Mutating a minibinder against Paenibacillus immunity protein 8

The target was immunity protein 8 from Paenibacillus, or possibly one domain of it. Its binding site spanned several strands and their neighboring loops, mixing acidic side chains with aromatic and other nonpolar ones.

Target sequence: MEFDYCNVELDEMKERLFMEIGCKFQDEPEELYVIQMTGEPSGALKEVRLLFNTMDCRYSFKEDELASLLEYVREQLSSSEYAEWFEALPYYG

The starting binder was a helical minibinder of 64 residues: SALVERLAEVLEEIRETQRAGKRLSEELYEALEEAMEAVAREYGEEALDEAMYELNRGRPERRR

Folding the sequences together gives this model.
């Protein structure tokens, strides 16, 4: 699983980040999937879903994939105002 | 059919938008919903499911 981009938007209540991460699988290098999730100030990632053309794949993320996803998000947001949200040890909801 | 062709056009625009790293607009989400509803209304829900499977080339189910 390779990550292509990270888009974030603060929700209307300014309490969560809506995140979309473009990703590709090695067996389908020409096809883009999108990971949607929400991030909380605690560092928690919630409602992590894999989509294709907006359709939920009902994908079961492995622990190493979630760890890599968090590492990518931390790297992408490291120069943003949200950097401190993800400095703590991650946990998943 | 023209309805399935419209659905395919909307899905392709979604793919192009996402490949550019852009968020999907509310208008594009609404266009998808309308295109899907039109197919379901004309040909039934099972035909819609088949069209979505073919147009997405089984991708959602492949990852399940």
């Amino acid at each position: 699983m390779e990550f292509d981009y990270c888009n974030v938007e603060l929700d209307e209540m300014k309490e969560r980040l809506f995140m979309e991460i473009g990703c590709k699988f090695q067996d389908e290098p020409e096809e883009l999937y999108v990971i949607q999730m929400t991030g909380e100030p605690s560092g928690a990632l919630k409602e992590v879903r894999l989509l294709f053309n907006t359709m939920d794949c009902r994908y079961s993320f492995k622990e190493d994939e979630l760890a890599s996803l968090l590492e990518y998000v931390r790297e992408q947001l490291s120069s943003s105002e949200y950097a401190e949200w993800f400095e703590a040890l991650p946990y998943y909801g | 059919s023209a309805l399935v062709e419209r659905l395919a056009e909307v899905l392709e625009e979604i793919r192009e938008t996402q490949r550019a790293g852009k968020r999907l607009s509310e208008e594009l989400y609404e266009a998808l919903e309308e295109a899907m509803e039109a197919v379901a209304r004309e040909y039934g829900e099972e035909a819609l499911d088949e069209a979505m499977y073919e147009l997405n080339r089984g991708r959602p189910e492949r990852r399940r």

All structures and binding outcomes described here were computed, and none was measured.

In the starting model, the binder's first helix and the following loop reached from target Asn53 and Thr54 to the strand carrying Tyr5, Asn7 and Glu9. Its fourth helix lay against target Phe52 and an acidic loop containing Asp27, Glu28 and Glu31. Each mutant was made from the best design so far, called the incumbent, and compared with it.

R19N changed a first-helix arginine that formed a salt bridge with target Glu31, hydrogen-bonded to the Glu30 backbone and rested on Leu32. Against the starting design, the mutant won on predicted affinity and became the incumbent. The asparagine only grazed target Leu32, so the contacts did not explain the gain.

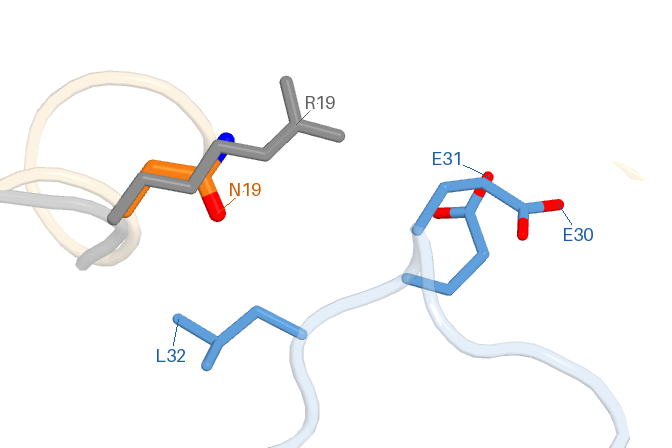
R19N beside target Glu30, Glu31 and Leu32, with the old side chain gray, the new one orange and target residues blue. Each close-up shows one of several predicted models, with close polar atoms joined by dashes; the discussion ignores those that don't recur across predictions.

Y29R replaced a second-helix tyrosine that lay against target Thr54. The mutation compromised modelled affinity and was dropped. The arginine made only glancing contact with target Phe18 and Glu20, probably a poor exchange for an aromatic ring seated on the threonine.

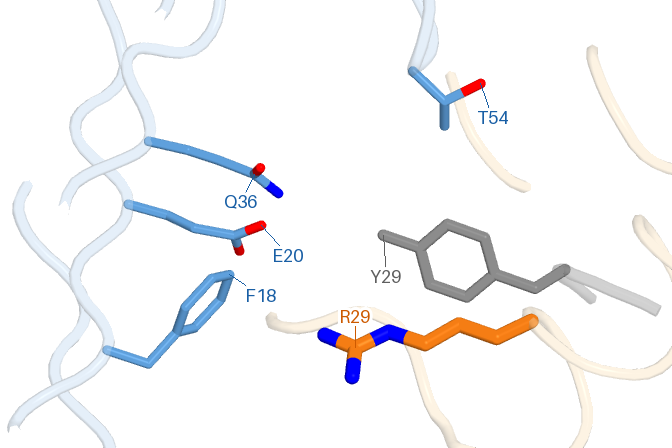
Y29R with target Phe18, Glu20, Gln36 and Thr54.

E12R+Q18R altered the first helix, where binder Glu12 had no stable partner on the target and Gln18 made a backbone hydrogen bond with target Tyr5 while touching Val34. In the prediction, the pair strongly disfavored complex formation relative to the incumbent and was discarded. The mutant could not be placed reliably on the target. Disturbing Gln18 seemed the likelier cause, but the two effects were not separated.

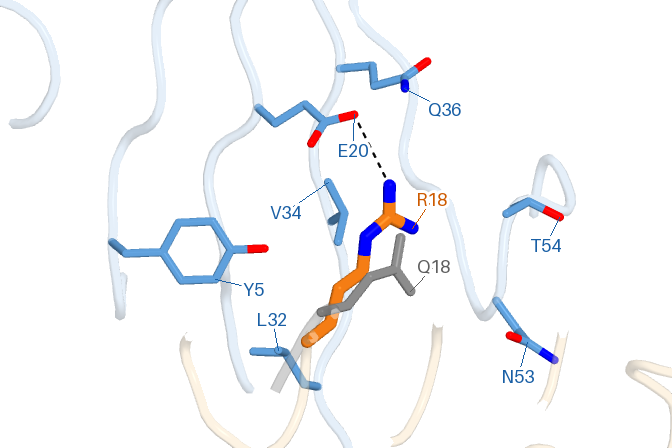
Q18R among target residues including Tyr5, Val34 and Asn53.

R57N removed a binder loop arginine that paired with target Glu31 in the incumbent. It was predicted to be detrimental to binding and was not kept. No dependable bound arrangement emerged. A short, neutral amide cannot form a salt bridge, which may account for the loss.

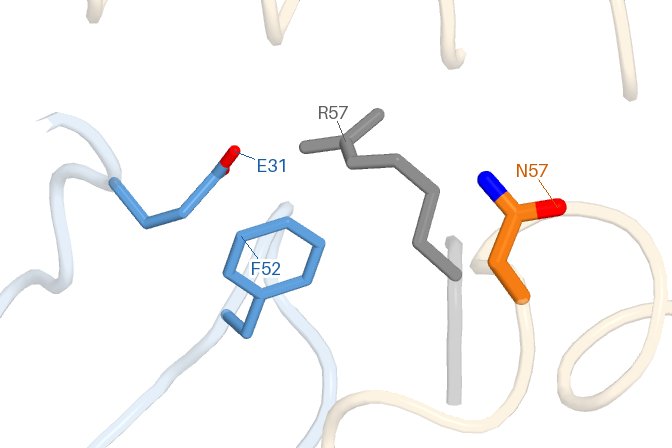
R57N with target Glu31 and Phe52.

I14S put a small polar residue in place of a first-helix isoleucine that contacted target Asn53 and Thr54. Its computed binding was judged about equivalent to the incumbent's, and isoleucine stayed. The serine hydrogen-bonded to target Asn53, and binder Leu11 exchanged its packing on that residue for a backbone hydrogen bond. The new polar contacts may have roughly offset the lost packing.

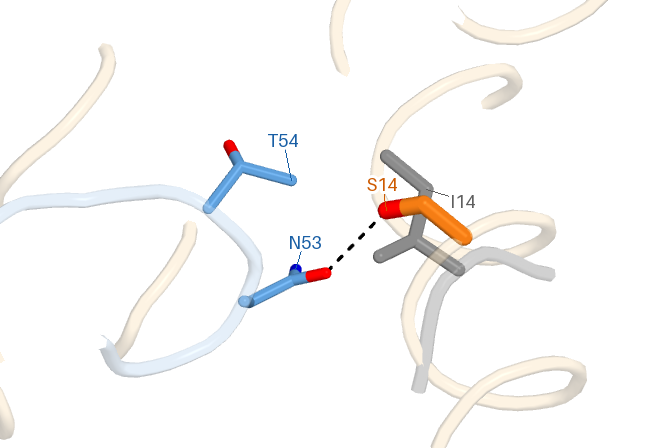
I14S beside target Asn53 and Thr54.

R59A shortened a fourth-helix arginine that formed a salt bridge with target Glu28 and lay across Glu31, Tyr33 and Phe52. The mutant beat the incumbent on predicted affinity, and R59A was carried forward with R19N. Alanine still touched target Tyr33 and Phe52 but gave up the acidic contacts, while binder Arg62 lost its salt bridge to target Asp27. A methyl group may have fitted against the rings well enough to outweigh those ion pairs, which often contribute little when exposed to water.

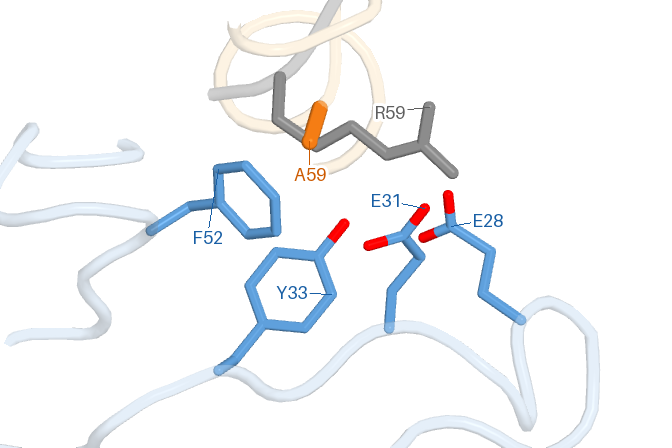
R59A with target Glu28, Glu31, Tyr33 and Phe52.

R15N+R62E changed binder Arg15, in the first helix, which paired with target Glu31 and touched Asn53, and binder Arg62, in the fourth, which paired with target Glu28. Together the mutations severely compromised expected affinity, and neither was retained. The model gave no trustworthy placement. Removing both salt bridges and bringing a negative charge to an acidic loop was a plausible cause, though each mutation's share remained unknown.

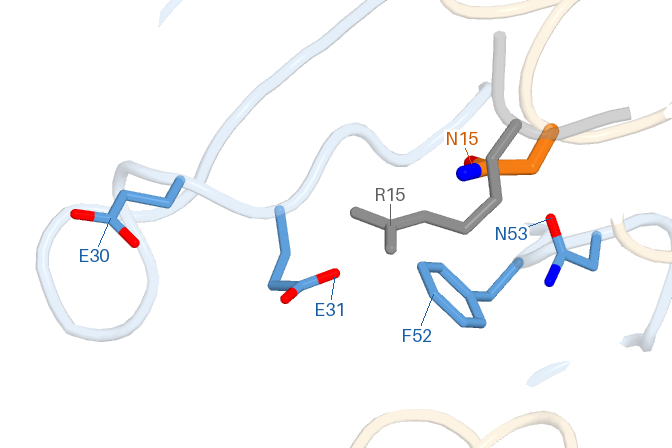
R15N with target Glu30, Glu31, Phe52 and Asn53.

P60V replaced a fourth-helix proline nestled against target Phe52 and Cys57. Relative to the incumbent, it appeared to disfavor the modelled complex heavily, so proline stayed. The mutant's position on the target was uncertain. Proline's ring restricts the backbone as well as providing a compact nonpolar surface, and valine may have failed to preserve that local shape.

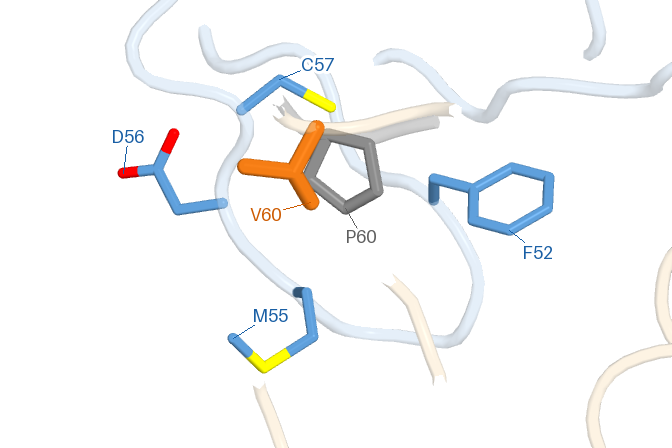
P60V with target Phe52, Met55, Asp56 and Cys57.

R63Y changed a fourth-helix arginine that lay against target Phe25, Tyr33, Leu50, Cys57 and Tyr59 and formed salt bridges with Asp27 and Glu28. It was predicted to be highly detrimental to binding and was rejected. No reliable complex was obtained. Tyrosine offers packing surface but no positive charge, and its rigid ring may not have followed the arginine's path.

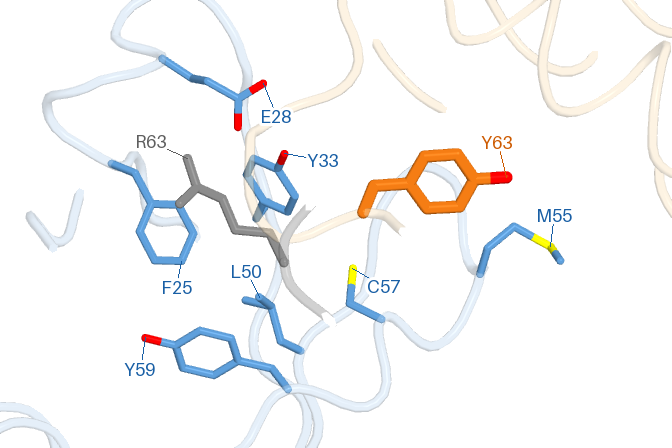
R63Y overlaid on the earlier design's pose, with target residues including Phe25, Glu28, Tyr33 and Leu50.

N19M+R23F changed binder Asn19, by then resting on target Leu32, and the binder loop residue Arg23, which touched target Asn7 and paired with Glu9. Its computed binding was judged better, and it became the incumbent, with R59A retained. Met19 kept the contact with target Leu32, while Phe23 spread over target Asn7, Val8, Glu9 and Glu20. Binder Ala59 also gained a backbone hydrogen bond to target Tyr33. The ring's broad contact with the strands offered a likely reason, although this mutant could not divide the credit.

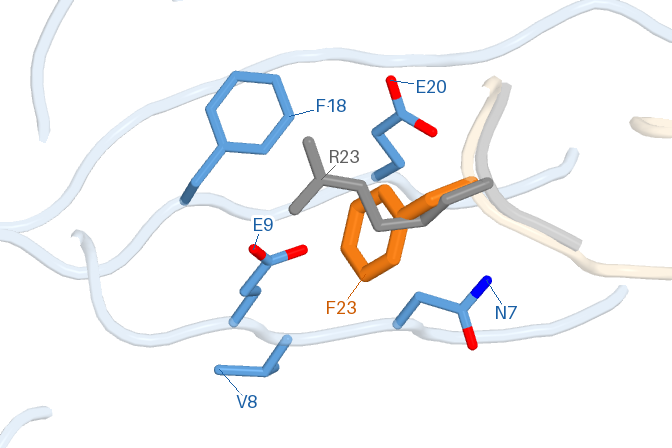
R23F with target Asn7, Val8, Glu9, Phe18 and Glu20.

I14T returned to the first-helix isoleucine lying against target Asn53 and Thr54. The mutant lost heavily to the incumbent on predicted affinity and was set aside. Threonine hydrogen-bonded to target Asn53, and binder Leu11 and Arg15 gained backbone hydrogen bonds to the same residue. However, Leu11 lost its packing there, and binder Ala59 lost both its packing and its hydrogen bond with target Tyr33. Serine had been tolerated in an earlier background, so polarity alone did not explain the result; a shift in how the binder sat may have contributed.

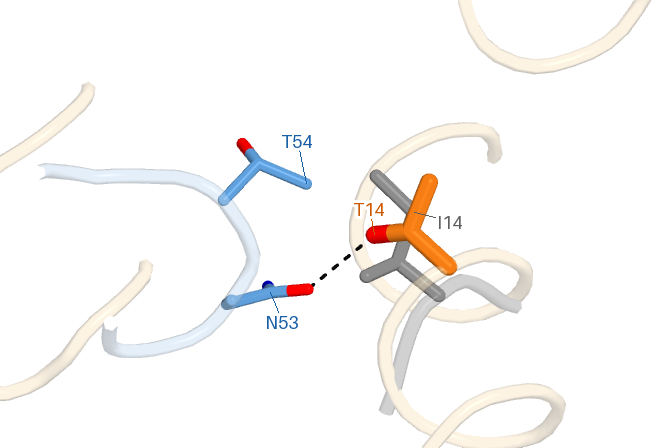
I14T beside target Asn53 and Thr54.

R57K exchanged one basic residue for another at the binder loop position paired with target Glu31. The mutation reduced modelled affinity and was dropped. Lysine kept the salt bridge, but the backbone hydrogen bond between binder Ala59 and target Tyr33 disappeared. Together with R57N, this suggested that arginine's reach or hydrogen-bonding geometry mattered beyond its charge.

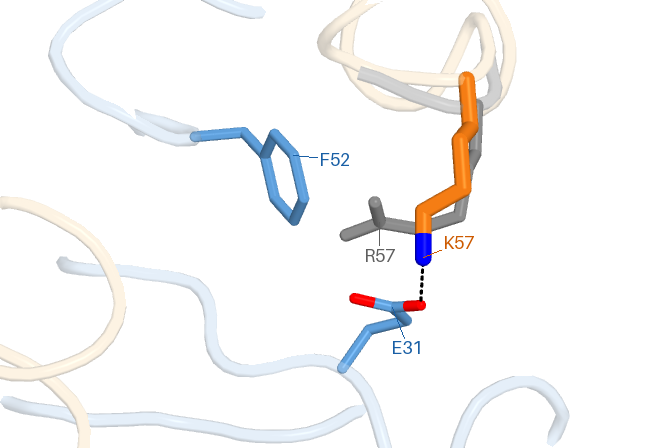
R57K with target Glu31 and Phe52.

R62K made the same exchange in the fourth helix, where the arginine leaned on target Glu28 and formed a salt bridge with it. In the model it disfavored complex formation relative to the incumbent, which stood. Lysine preserved both interactions, while binder Pro60 gained contact with target Met55 and binder Arg63 lost contact with target Cys57. These small rearrangements did not clearly explain the decline.

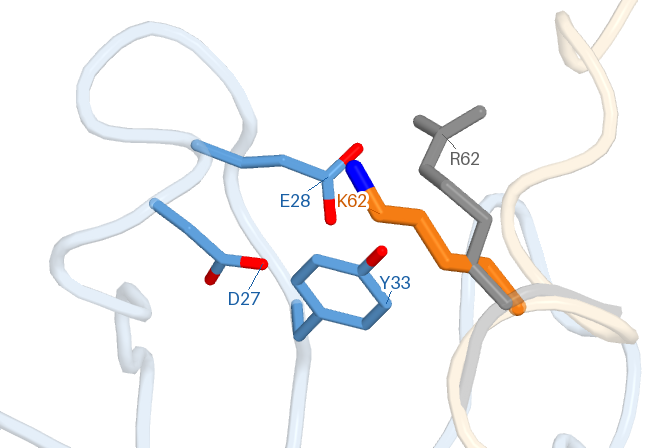
R62K with target Asp27, Glu28 and Tyr33.

F23K replaced the binder loop phenylalanine covering target Asn7, Val8, Glu9 and Glu20. It was predicted to be very detrimental to binding and was not adopted. Lysine made only a salt bridge to target Glu9, and binder Ala59 lost its hydrogen bond to target Tyr33. Despite its acidic residues, this patch apparently preferred a broad ring to a complementary charge.

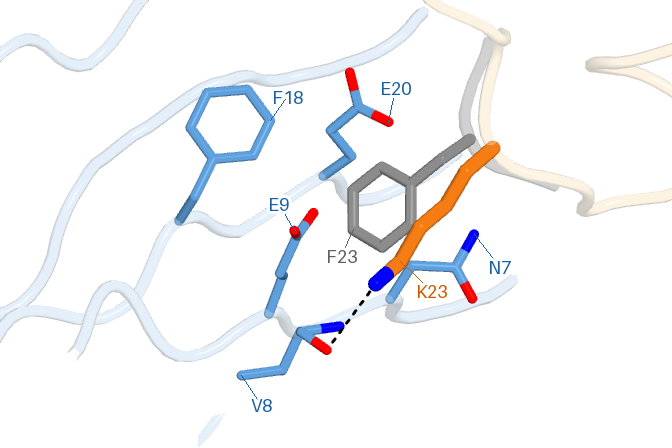
F23K with target Asn7, Val8, Glu9, Phe18 and Glu20.

R63K put lysine at the fourth-helix position that spanned the target's nonpolar cluster around Phe25, Tyr33 and Leu50 and its acidic Asp27 and Glu28. Its computed binding was judged far worse than the incumbent's, so arginine stayed. The prediction did not settle on a credible complex. Since neither tyrosine nor lysine substituted, the site probably depended on arginine's flat guanidinium group, which combines packing surface with positive charge.

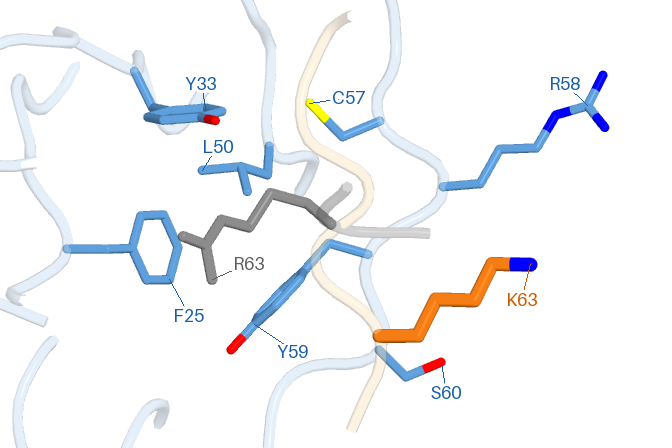
R63K overlaid on the earlier design's pose, with target residues including Phe25, Tyr33, Leu50 and Tyr59.

A59Y enlarged the fourth-helix alanine that touched target Tyr33 and Phe52 and made a backbone hydrogen bond with the former. The mutant fell far behind the incumbent on predicted affinity and was discarded. The new ring contacted target Glu28, Glu31 and Phe52 but not Tyr33. Binder Leu11 and Arg63 also lost their packing on target Asn53 and Cys57, respectively, suggesting that the added bulk unsettled the wider interface.

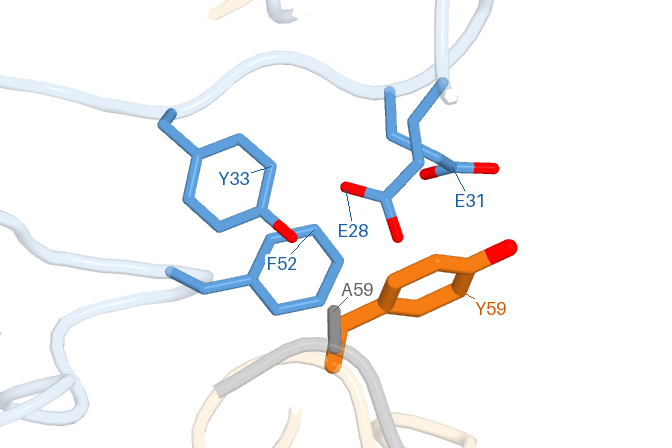
A59Y with target Glu28, Glu31, Tyr33 and Phe52.

Q18M changed the first-helix glutamine that made a backbone hydrogen bond with target Tyr5 and rested against Val34. The mutation sharply compromised expected affinity and was rejected. No convincing bound orientation was found. Methionine is similar in size but lacks the amide, so polar bonding probably mattered here, consistent with the earlier result for E12R+Q18R.

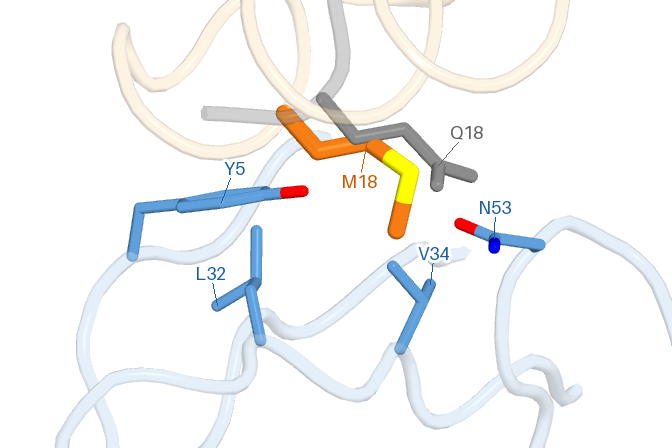
Q18M with target Tyr5, Leu32, Val34 and Asn53.

A59W introduced tryptophan where the fourth-helix alanine met target Tyr33 and Phe52. Relative to the incumbent, it strongly disfavored the predicted complex, and alanine stayed. Tryptophan lay against target Phe52 and Met55 and hydrogen-bonded to the backbones of Met55 and Asp56. Binder Arg62 picked up contacts with target Tyr33 and Phe52, but binder Pro60 came away from target Phe52 and Cys57. The large ring seemed to displace the helix, which fitted alanine's advantage over arginine and tyrosine too.

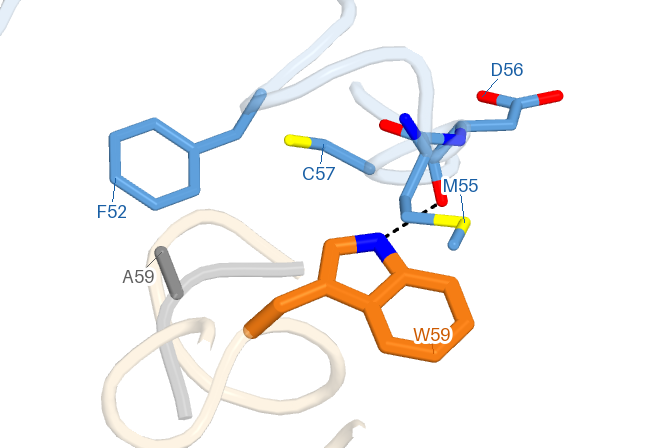
A59W with target Phe52, Met55, Asp56 and Cys57, the old binder overlaid on the new pose.

F23Q placed a neutral amide at the binder loop position lying over target Asn7, Val8, Glu9 and Glu20. It was predicted to be strongly detrimental to binding and was not kept. Glutamine made only a hydrogen bond to target Glu9, and binder Ala59 again lost its bond to target Tyr33. As with lysine, a localized polar contact apparently could not replace the ring's coverage.

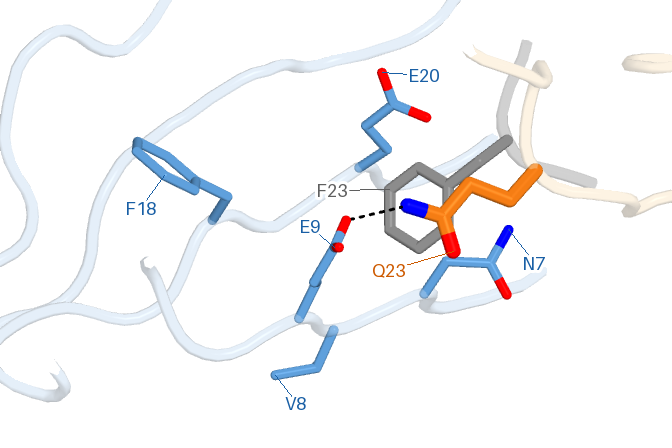
F23Q with target Asn7, Val8, Glu9, Phe18 and Glu20.

The best design overall was R19M+R23F+R59A relative to the start. Its predicted binding was far better than the starting binder's, and its interface was modelled with confidence.

Final sequence: SALVERLAEVLEEIRETQMAGKFLSEELYEALEEAMEAVAREYGEEALDEAMYELNRGAPERRR

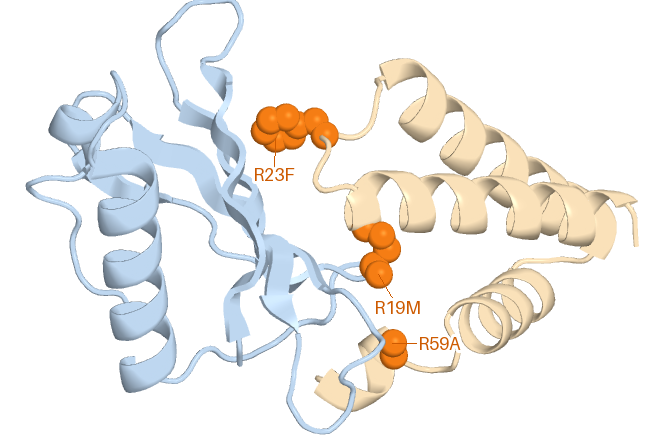
The final complex, with the target pale blue, the binder pale orange and the side chains that differ from the start as orange spheres.

Along the target's strands, the predictions favored phenylalanine at binder position 23, covering target Asn7, Val8, Glu9 and Glu20, and glutamine at binder position 18, beside target Tyr5 and Val34. Binder position 19 did not need a charge, and methionine there rested on target Leu32, though its separate contribution was untested. Isoleucine was the safest choice at binder position 14, against target Asn53 and Thr54.

Near target Tyr33 and Phe52, the predictions favored the compact binder residues Ala59 and Pro60. Toward the acidic loop they favored arginine, with binder Arg57 at target Glu31, binder Arg62 at target Glu28 and, above all, binder Arg63 joining target Asp27 and Glu28 to the neighboring nonpolar cluster. The changes to avoid in the binder were lysine in place of those arginines, bulk at position 59, valine at 60, threonine at 14, arginine at 29, loss of the amide at 18 and flexible polar side chains at 23. A nearby acidic residue was not enough reason to choose a positive charge, since the best design had given up salt-bridging arginines at positions 19, 23 and 59.